Researcher: What is the target, and where does the antibody sit on it?

Modeller: It is a TNase-like domain-containing protein from Burkholderiales, and the chain shown may be only one domain of it. The site mixes helix, strand and loop. A greasy patch (L46, L71, V74, I76) lies among charged residues: R49, K50, R55, R78 and R96 are positive, while D53, D72, E79 and D100 are negative. No experiment stands behind what follows: structures and binding effects alike are computed predictions.

Researcher: These are the sequences to start from, each chain numbered sequentially.
Target: MRVIDGDTVAVLSADRKMTRCRLYGIDAPEKGQAYGEVSKKSLSDLAYRKVLDVRLTGTDRYGRAICRLLLDGVDINREQVARGMAWVYRRYSQDRAYFDAEAGARSQRLGLWAGTNPVPPWDFRRQ
Starting antibody, HC and LC: VH: EVQLVESGGGLVKPGGSLKLSCAASGFTLGDYYMSWVRQTPEKRLEWVAMIEDGDGKTYYPDSVKGRFTISRDNAKNTLYLQMSSLRSEDTAMYYCARSFATFLFTYWGQGTLVTVSS VL: DIQMTQSPASQSASLGESVTITCLASQTINSYLAWYQQKPGKSPQLLIYAASSLRDGVPSRFSGSGSGTKFSFKISSLQAEDFVSYYCQQSFEIPSTFGGGTKLEIK

Predicted complex (target, then binder):
Amino acid sequence: MRVIDGDTVAVLSADRKMTRCRLYGIDAPEKGQAYGEVSKKSLSDLAYRKVLDVRLTGTDRYGRAICRLLLDGVDINREQVARGMAWVYRRYSQDRAYFDAEAGARSQRLGLWAGTNPVPPWDFRRQ
Amino acid sequence: EVQLVESGGGLVKPGGSLKLSCAASGFTLGDYYMSWVRQTPEKRLEWVAMIEDGDGKTYYPDSVKGRFTISRDNAKNTLYLQMSSLRSEDTAMYYCARSFATFLFTYWGQGTLVTVSS
Amino acid sequence: DIQMTQSPASQSASLGESVTITCLASQTINSYLAWYQQKPGKSPQLLIYAASSLRDGVPSRFSGSGSGTKFSFKISSLQAEDFVSYYCQQSFEIPSTFGGGTKLEIK
């Protein structure tokens, strides 16, 4: 398994095929954006060298896999948000736990919320 | 399959020493945060030691700091708890636990009983 | 150190009822609270993390809520296997500390 950035991993399946997975429901700071490398390191600390349960939740409009990563039944995608290492991406999603994690990270000024006027990755990509 | 098996508990007099072992299988022990958690006869749960993945930095509550040492042997895939200067309040079932992050104890062994009594 | 005050210490209930267990933290722990189940003669097992997130594989009749200092754990539609002990735990700061436990007994 290889961490590509704060919301993307390459996982090795049982048939030895590498598959890129974008983490469901979150959007991490971009490469070159404030907290981008910190977010990548956080995902690596959570997932690298661990045996993960990878749940495919769908594909994006470009055919890329979208995954929920679990370690010991605990949601890593959510933990990235809870640490202030990613934004919740689909705000009309039914996953209340992700919204609660983001609100908690904001109120505690964790990770990307420690700075002033954090820029969402989708706005950063428009610049 | 993840499995943790503790051993080395027993009866010891106050002031004595004891070393607990936890044999891990189904995973590489050094890749995970590992802890010892004890349960007293009154059924209270207490965290007593943690060792980080990688470099193996260790942490203890004040109640056992200086008396207990957590360590591991990655070649044997085994976690240890060295206990010294034992007191009657150290009487408990001692569990080895694998952590998610720092203190979410996601896998536990069956425990090993330590009794400190005159 | 953060003290976790768990109540009640014991609770009687009937099959099919709902129960609620509370934990009060002596200072804010934000949402760094977990709930464990312990069956007699067994080690504790994690059910809920981050105050409200169910561990994968845990039945949906279990739920958690709260943030800051007040937390609740609810079991809806009690089944026979649920009449065991439950513990809360804060993971906000070292040392991590547990509530005193709640024994749930069948009426």
């Amino acid at each position: 398994m290889r961490v590509i950035d704060g919301d993307t991993v390459a996982v090795l399946s049982a048939d030895r095929k590498m598959t890129r997975c974008r983490l469901y429901g979150i959007d991490a700071p971009e490469k070159g954006q404030a907290y981008g490398e910190v977010s990548k390191k956080s995902l690596s600390d959570l997932a690298y060298r661990k045996v993960l349960d990878v749940r495919l939740t769908g594909t994006d409009r470009y055919g890329r896999a979208i995954c929920r990563l679990l370690l010991d039944g605990v949601d890593i995608n959510r933990e990235q948000v809870a640490r202030g290492m990613a934004w919740v991406y689909r705000r009309y999603s039914q996953d209340r736990a992700y919204f609660d994690a983001e609100a908690g990270a904001r109120s505690q000024r964790l990770g990307l919320w420690a700075g002033t006027n954090p820029v969402p990755p989708w706005d950063f990509r428009r610049q | 399959e993840v499995q943790l098996v503790e051993s080395g508990g027993g009866l010891v007099k106050p002031g004595g020493s004891l070393k607990l072992s936890c044999a891990a299988s189904g995973f590489t022990l050094g890749d995970y945060y590992m802890s010892w958690v004890r349960q007293t006869p009154e059924k209270r749960l207490e965290w007593v030691a943690m060792i980080e993945d990688g470099d193996g930095k260790t942490y203890y509550p004040d109640s056992v700091k200086g008396r207990f040492t957590i360590s591991r042997d990655n070649a044997k895939n085994t976690l240890y708890l060295q206990m010294s200067s034992l007191r009657s309040e150290d009487t408990a079932m001692y569990y080895c636990a694998r952590s998610f992050a720092t203190f979410l104890f996601t896998y536990w062994g069956q425990g090993t009983l330590v009794t400190v009594s005159s | 150190d953060i003290q976790m005050t768990q109540s009640p210490a014991s609770q009687s209930a009937s099959l099919g009822e709902s129960v609620t267990i509370t934990c009060l933290a002596s200072q804010t722990i934000n949402s760094y609270l977990a709930w464990y189940q312990q069956k007699p003669g067994k080690s504790p097992q994690l059910l809920i993390y981050a105050a409200s997130s169910l561990r994968d594989g845990v039945p949906s009749r279990f739920s958690g809520s709260g943030s800051g200092t007040k937390f609740s754990f609810k079991i809806s539609s009690l089944q026979a296997e649920d009449f065991v002990s439950y513990y809360c735990q804060q993971s906000f700061e070292i040392p991590s500390t547990f509530g005193g436990g709640t024994k749930l007994e069948i009426k």

Modeller: In the starting model, HC F100 covers the greasy patch. HC D31 pairs with target R49, HC R98 with target D72, and LC D56 with target R55. LC Y49 rests on target V74.

Researcher: Take F to K at position 100 of HC, in CDR-H3, together with Y to Q at position 32 of LC, in CDR-L1. Enhancing, neutral or detrimental?

Modeller: Strongly detrimental to affinity, by prediction, so the parent sequence stays as it is. HC F100 packs on target L46, L71, V74, I76 and E79, while LC Y32 only grazes A82, Q108 and L110. With both substitutions, the model finds no dependable placement for either residue. Lysine's charge probably suits the greasy patch poorly, but the pair cannot be separated.

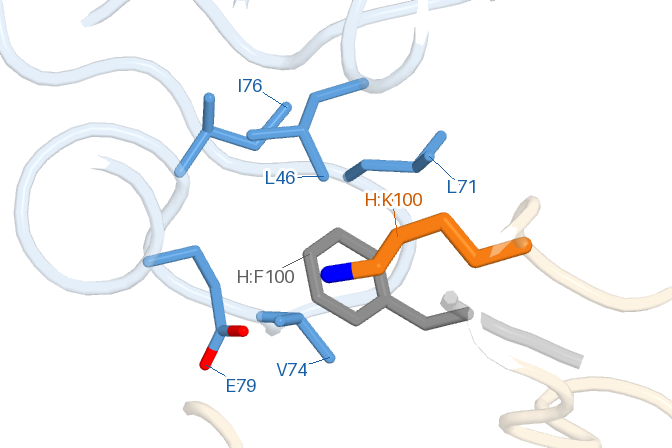
HC F100K beside target residues L46, L71, V74, I76 and E79, with the old side chain in gray, the new one in orange and the target in blue. Only one of the repeated predictions is pictured each time, with dashes for its possible hydrogen bonds; the description keeps to bonds found in a majority of the models.

Researcher: Next, Y to E at position 32 of HC, in CDR-H1, with S to G at position 52 of LC, in CDR-L2. Does this mutant bind more tightly than the parent sequence?

Modeller: No, far less tightly, according to the prediction, and neither substitution is kept. HC Y32 packs on target K50, and its side chain hydrogen-bonds to the backbone of V51. LC S52 merely brushes D100. The mutant has no reliable modelled pose, so its new contacts cannot be read. Glutamate could in principle attract K50, but it lacks tyrosine's aromatic ring, which may matter more.

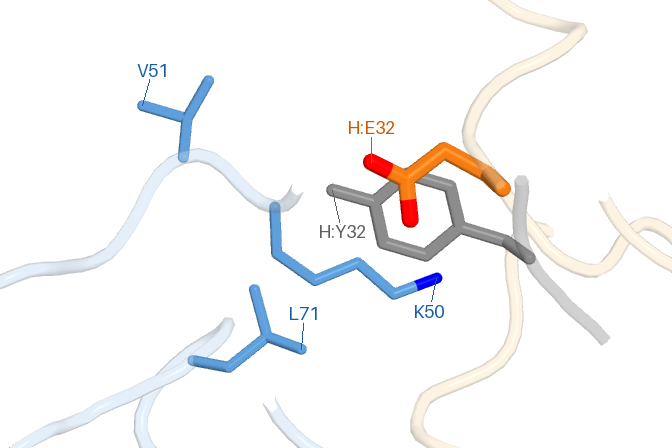
HC Y32E near target residues K50, V51 and L71.

Researcher: Now two LC substitutions: S to H at position 31, in CDR-L1, and S to R at position 52, in CDR-L2. Is the pair an upgrade?

Modeller: Yes, a predicted upgrade, and both join the parent sequence. S31 has no steady partner on the target, whereas H31 hydrogen-bonds to R78. R52 replaces a passing touch on D100 with a salt bridge, and also packs on R96 and A97. LC Y32 gains a hydrogen bond to Q108. The likely benefit is arginine's positive charge facing D100, despite the like charge of R96 nearby. The separate shares of H31 and R52 remain unknown.

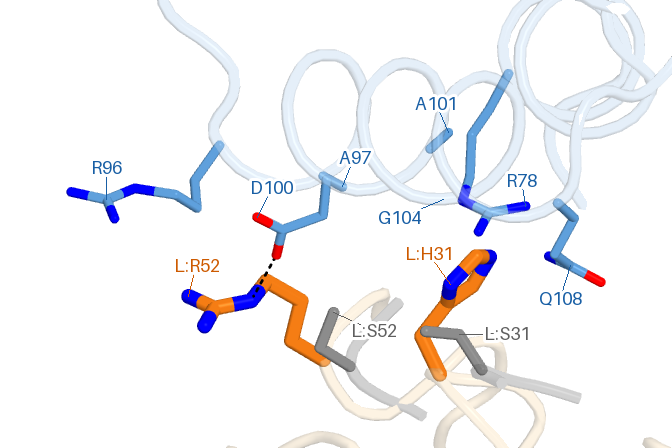
LC S31H and S52R among target residues R78, R96, A97, D100, A101, G104 and Q108.

Researcher: What about T to N at position 106 of HC, in CDR-H3, plus Y to A at position 49 of LC, a framework residue? How would you classify the effect?

Modeller: Detrimental, and the predicted loss is large; the parent sequence is unchanged. HC T106 hydrogen-bonds to target D72 and packs on it. LC Y49 packs on V74, and its side chain hydrogen-bonds to the backbone of D75. The mutant has no trustworthy pose. Alanine has neither a ring nor a polar group to replace what Y49 offers, which may explain much of the loss, though N106 could contribute.

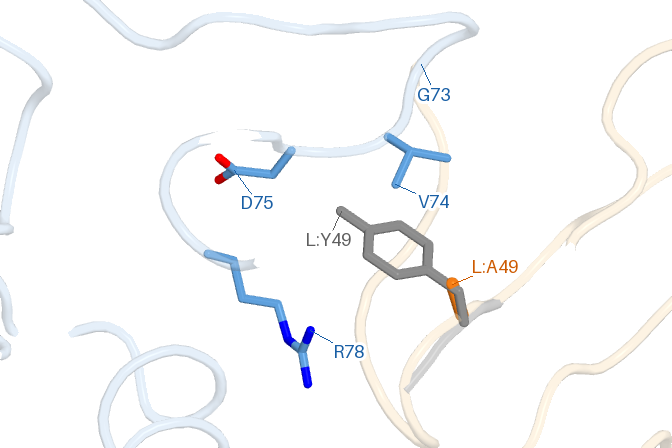
LC Y49A, laid onto the earlier design's pose, near target residues G73, V74, D75 and R78.

Researcher: Then a single substitution, A to I at position 101 of HC, in CDR-H3. Does it bind more tightly than the parent sequence?

Modeller: Yes, it is expected to bind more tightly, and I101 is carried forward. A101 only skims target E79 and R83; I101 packs properly on E79. Its neighbour HC F100 gives up E79 but picks up L46, and LC Y32 now packs on Q108. Isoleucine's larger nonpolar side chain probably fills space that alanine leaves open.

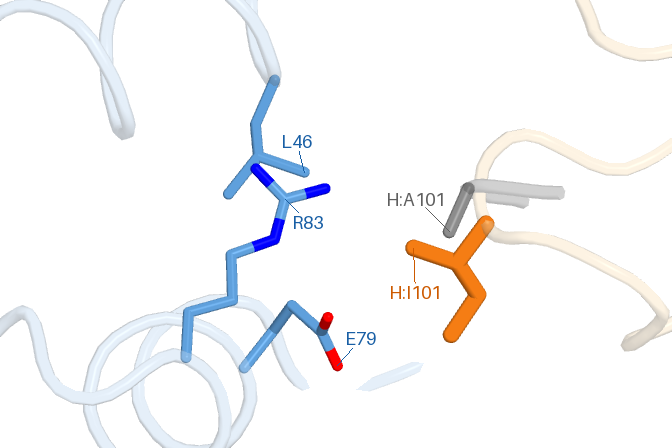
HC A101I near target residues L46, E79 and R83.

Researcher: Position 31 of LC again, this time H to R. Upgrade, downgrade or sideways move?

Modeller: A steep downgrade, by prediction, so H31 stays. In the current parent model H31 packs on target D100; R31 packs on A82 instead. HC I101 loses E79, and LC Y32 loses both its contacts with Q108. New contacts elsewhere, including a salt bridge from HC D53 to K50, do not make up for this. Arginine's full charge may sit poorly in a region that already holds R78 and R83.

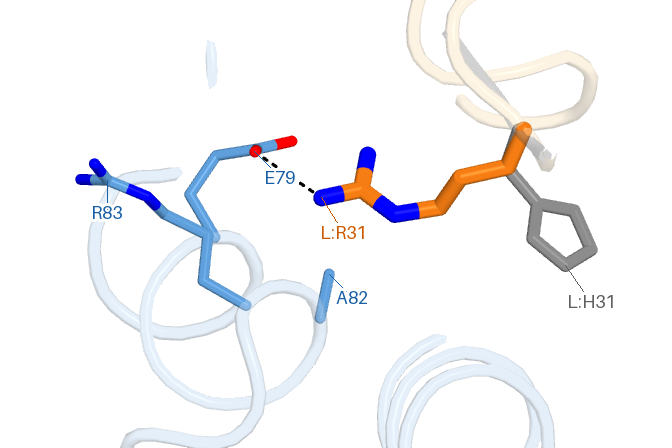
LC H31R near target residues E79, A82 and R83, with the old binder laid onto the new pose.

Researcher: Try Y to Q at position 32 of HC with H to N at position 31 of LC. What is the effect on affinity?

Modeller: Detrimental again, with a large predicted drop, and neither is adopted. HC Q32 still packs on target K50, as Y32 does, but without an aromatic ring. LC N31 loses D100 and only skims R78. The contacts of HC I101 with E79 and of LC Y32 with Q108 vanish too. Losing the ring at HC 32 is a plausible factor, but the two substitutions cannot be told apart.

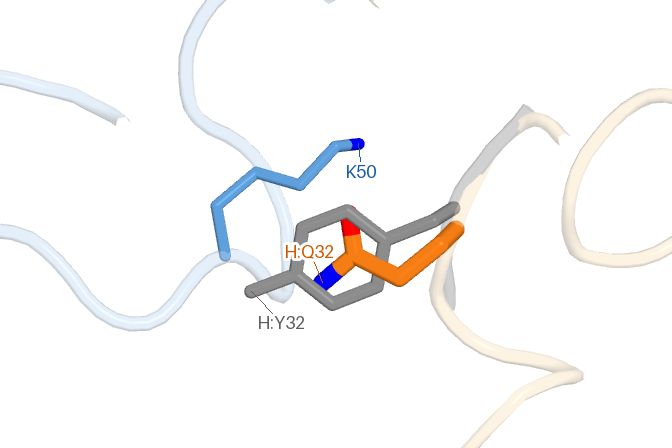
HC Y32Q near target residue K50, with the old binder laid onto the new pose.

Researcher: Back to position 100 of HC, with F to W alone. Does it bind more tightly than the parent sequence does?

Modeller: No, less tightly, in the model's estimate, and F100 remains. W100 keeps L46, L71, V74 and I76, and even adds E79. The only recorded loss is LC Y32 packing on Q108. Tryptophan's extra bulk may strain the fit, but the contacts do not really explain the result.

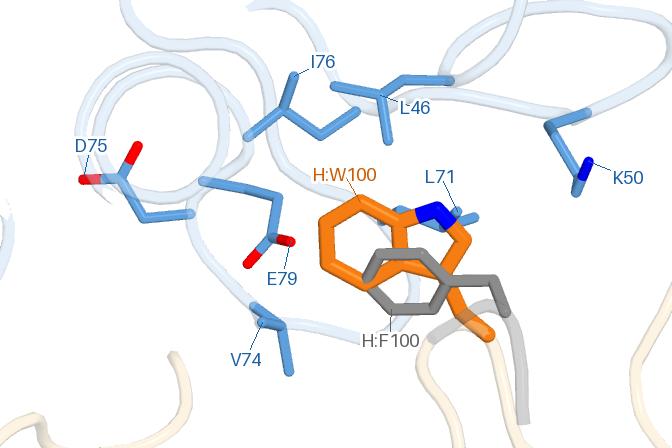
HC F100W among target residues L46, K50, L71, V74, D75, I76 and E79.

Researcher: Two CDR-L2 substitutions in LC: R to Y at position 52 and L to G at position 54. Is that an upgrade?

Modeller: No, it is a marked downgrade, as predicted, and the parent sequence keeps both residues. Y52 still packs on target D100, but the salt bridge and the packing on R96 and A97 are gone. G54 loses the faint touch that L54 has on G73. LC H31 also leaves D100, and LC Y32 leaves Q108. Tyrosine's lack of a positive charge is a likely cause, although G54 may share the blame.

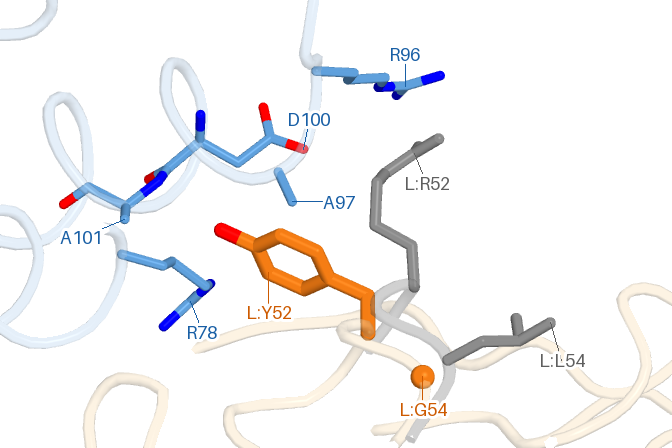
LC R52Y and L54G near target residues R78, R96, A97, D100 and A101.

Researcher: And F to L at position 100 of HC? Enhancing, neutral or detrimental?

Modeller: Detrimental, according to the computed ranking, so F100 stays. L100 keeps L71 and V74 but drops L46 and I76, and HC I101 loses E79. HC D53 gains a salt bridge with K50, yet the mutant still falls behind. The lost packing may contribute, but W100 kept that packing and also ranked worse, so contact alone is a poor guide here.

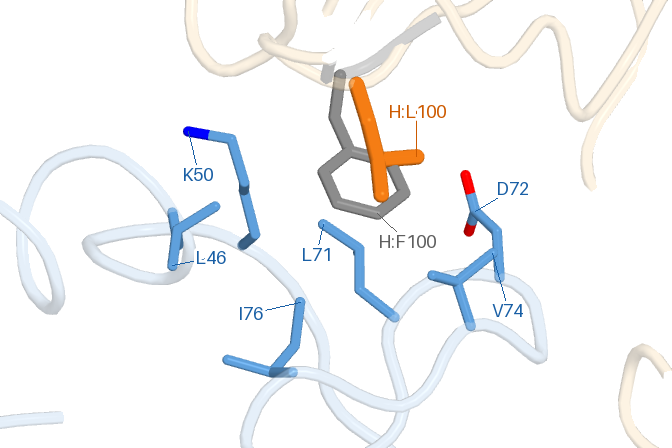
HC F100L among target residues L46, K50, L71, D72, V74 and I76.

Researcher: Position 54 of LC on its own, then, L to V. Does this mutant bind more tightly?

Modeller: No, just as tightly, as far as the prediction can tell, and L54 is retained. L54 only brushes target G73, and V54 makes no steady contact. Swapping one nonpolar side chain for a slightly smaller one probably matters little at such a loose spot.

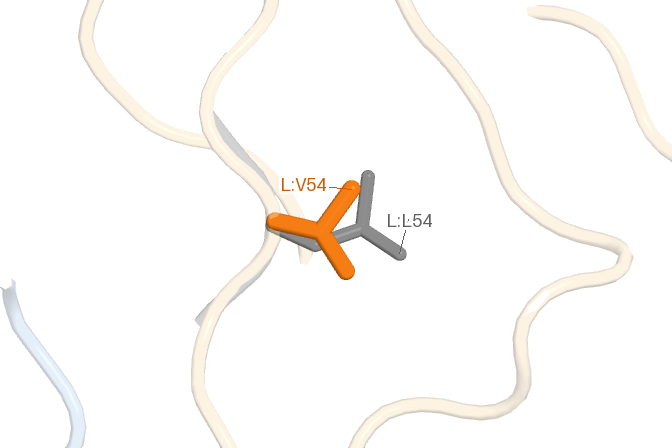
LC L54V, with no target residue close enough to be drawn.

Researcher: Consider two prolines in HC: D to P at position 53, in CDR-H2, and F to P at position 100. Is the double mutant an upgrade?

Modeller: Yes, it is a predicted upgrade, and both prolines enter the parent sequence. Neither D53 in the parent model nor P53 has a steady target contact. P100 packs on L71, D72 and V74, giving up L46 and I76. The contacts therefore do not explain the gain. Proline's rigidity might help a loop hold its shape, but that is a guess, and neither proline can claim the credit alone.

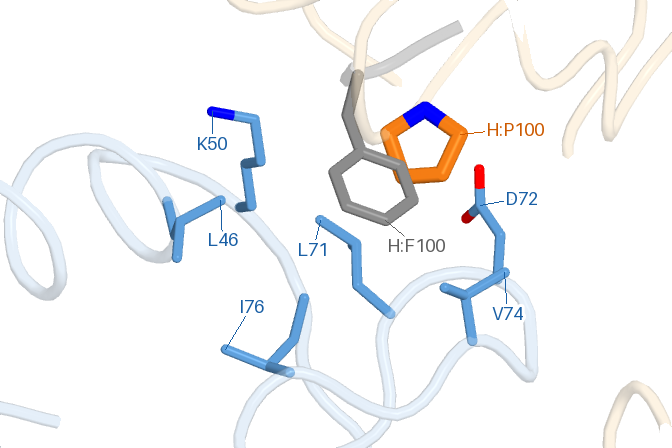
HC F100P among target residues L46, K50, L71, D72, V74 and I76.

Researcher: With those in place, take Y to Q at position 32 of HC and Y to K at position 49 of LC. How does that classify?

Modeller: Detrimental, with a large predicted loss, so both tyrosines stay. HC Y32 packs on target K50; LC Y49 packs on V74 and reaches the backbone of D75 with a side-chain hydrogen bond. The mutant yields no pose worth trusting. Both substitutions remove an aromatic ring, which may be the common fault, but their effects are not separated.

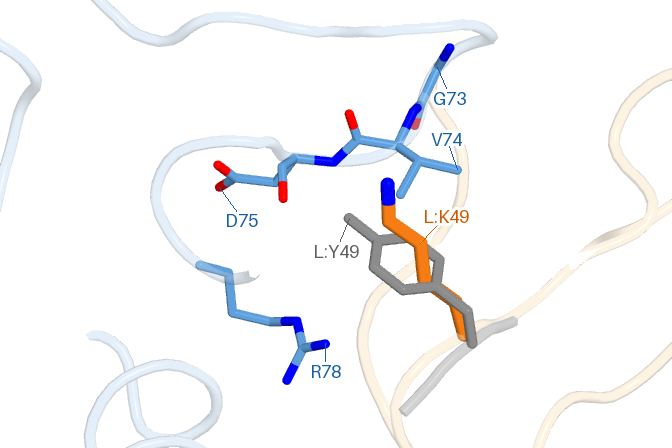
LC Y49K, laid onto the earlier design's pose, near target residues G73, V74, D75 and R78.

Researcher: What about T to V at position 28 of HC, in CDR-H1? Does it bind more tightly than the parent sequence?

Modeller: No, the modelled binding is about equally tight, and T28 is kept. T28 has no steady contact with the target, and V28 merely grazes R49. Valine is similar in size and brings no charge or polar group to engage that arginine, which fits a neutral result.

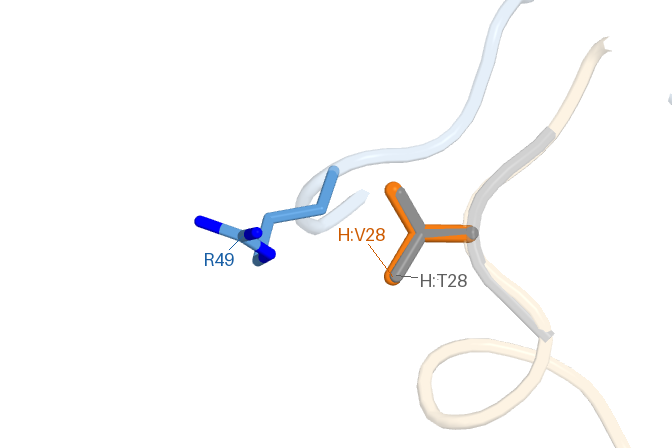
HC T28V near target residue R49.

Researcher: And Y to F at position 49 of LC, by itself?

Modeller: That is a severe downgrade in the prediction, and Y49 stays. F49 still packs on target V74, but the hydrogen bond to the backbone of D75 is lost. Phenylalanine is tyrosine without the hydroxyl, so the loss likely comes from that one polar group.

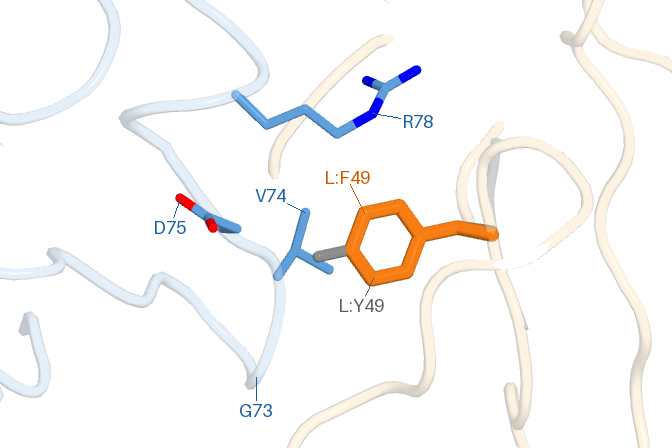
LC Y49F near target residues G73, V74, D75 and R78.

Researcher: Which design ends up on top, and what does it contain?

Modeller: The last parent sequence, predicted to be far better than the starting one. It carries D53P, F100P and A101I in HC, and S31H and S52R in LC.
Final antibody, HC and LC: VH: EVQLVESGGGLVKPGGSLKLSCAASGFTLGDYYMSWVRQTPEKRLEWVAMIEPGDGKTYYPDSVKGRFTISRDNAKNTLYLQMSSLRSEDTAMYYCARSPITFLFTYWGQGTLVTVSS VL: DIQMTQSPASQSASLGESVTITCLASQTINHYLAWYQQKPGKSPQLLIYAARSLRDGVPSRFSGSGSGTKFSFKISSLQAEDFVSYYCQQSFEIPSTFGGGTKLEIK

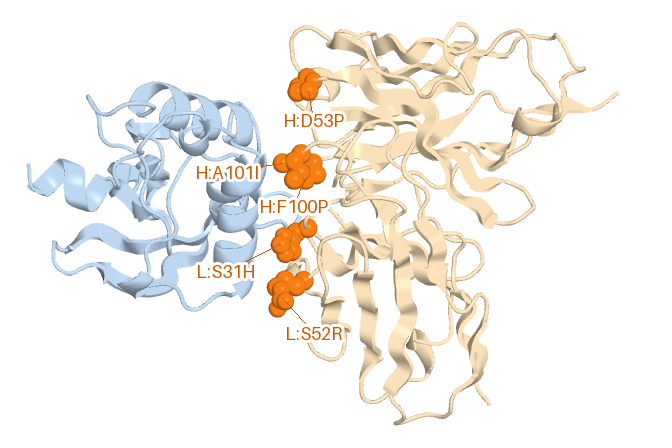
The whole final complex, with the target in pale blue, the binder in pale orange and the side chains that differ from the start as orange spheres.

Researcher: So what does this target want from a binder?

Modeller: The predictions most clearly favor tyrosine at LC 49: its ring covers V74 and its hydroxyl reaches the backbone of D75. Phenylalanine alone fails there, and alanine and lysine fail in company.

At LC 52, they favor a positive side chain facing D100. Serine and tyrosine give that up, though every test there involved a second substitution. At LC 31, histidine is favored over arginine; its advantage over serine or asparagine is less certain.

On HC, isoleucine at 101 is favored for its packing on E79, and that was tested alone. Tyrosine at 32, beside K50, looks worth keeping, since glutamate and glutamine both fell far behind, though never alone. At 100, lysine is best avoided, and tryptophan and leucine each trail phenylalanine. Proline is favored only as part of its pair with P53.

The final model also leans on opposite charges: HC D31 with R49, HC R98 with D72, and LC D56 with R55. Those were never varied, so their importance is inferred. HC 28 and LC 54 appear to tolerate valine, with little to gain.

Finally, contacts should not simply be counted. The salt bridge from HC D53 to K50 reappeared in several mutants that ranked worse, and the proline pair ranked better with less packing.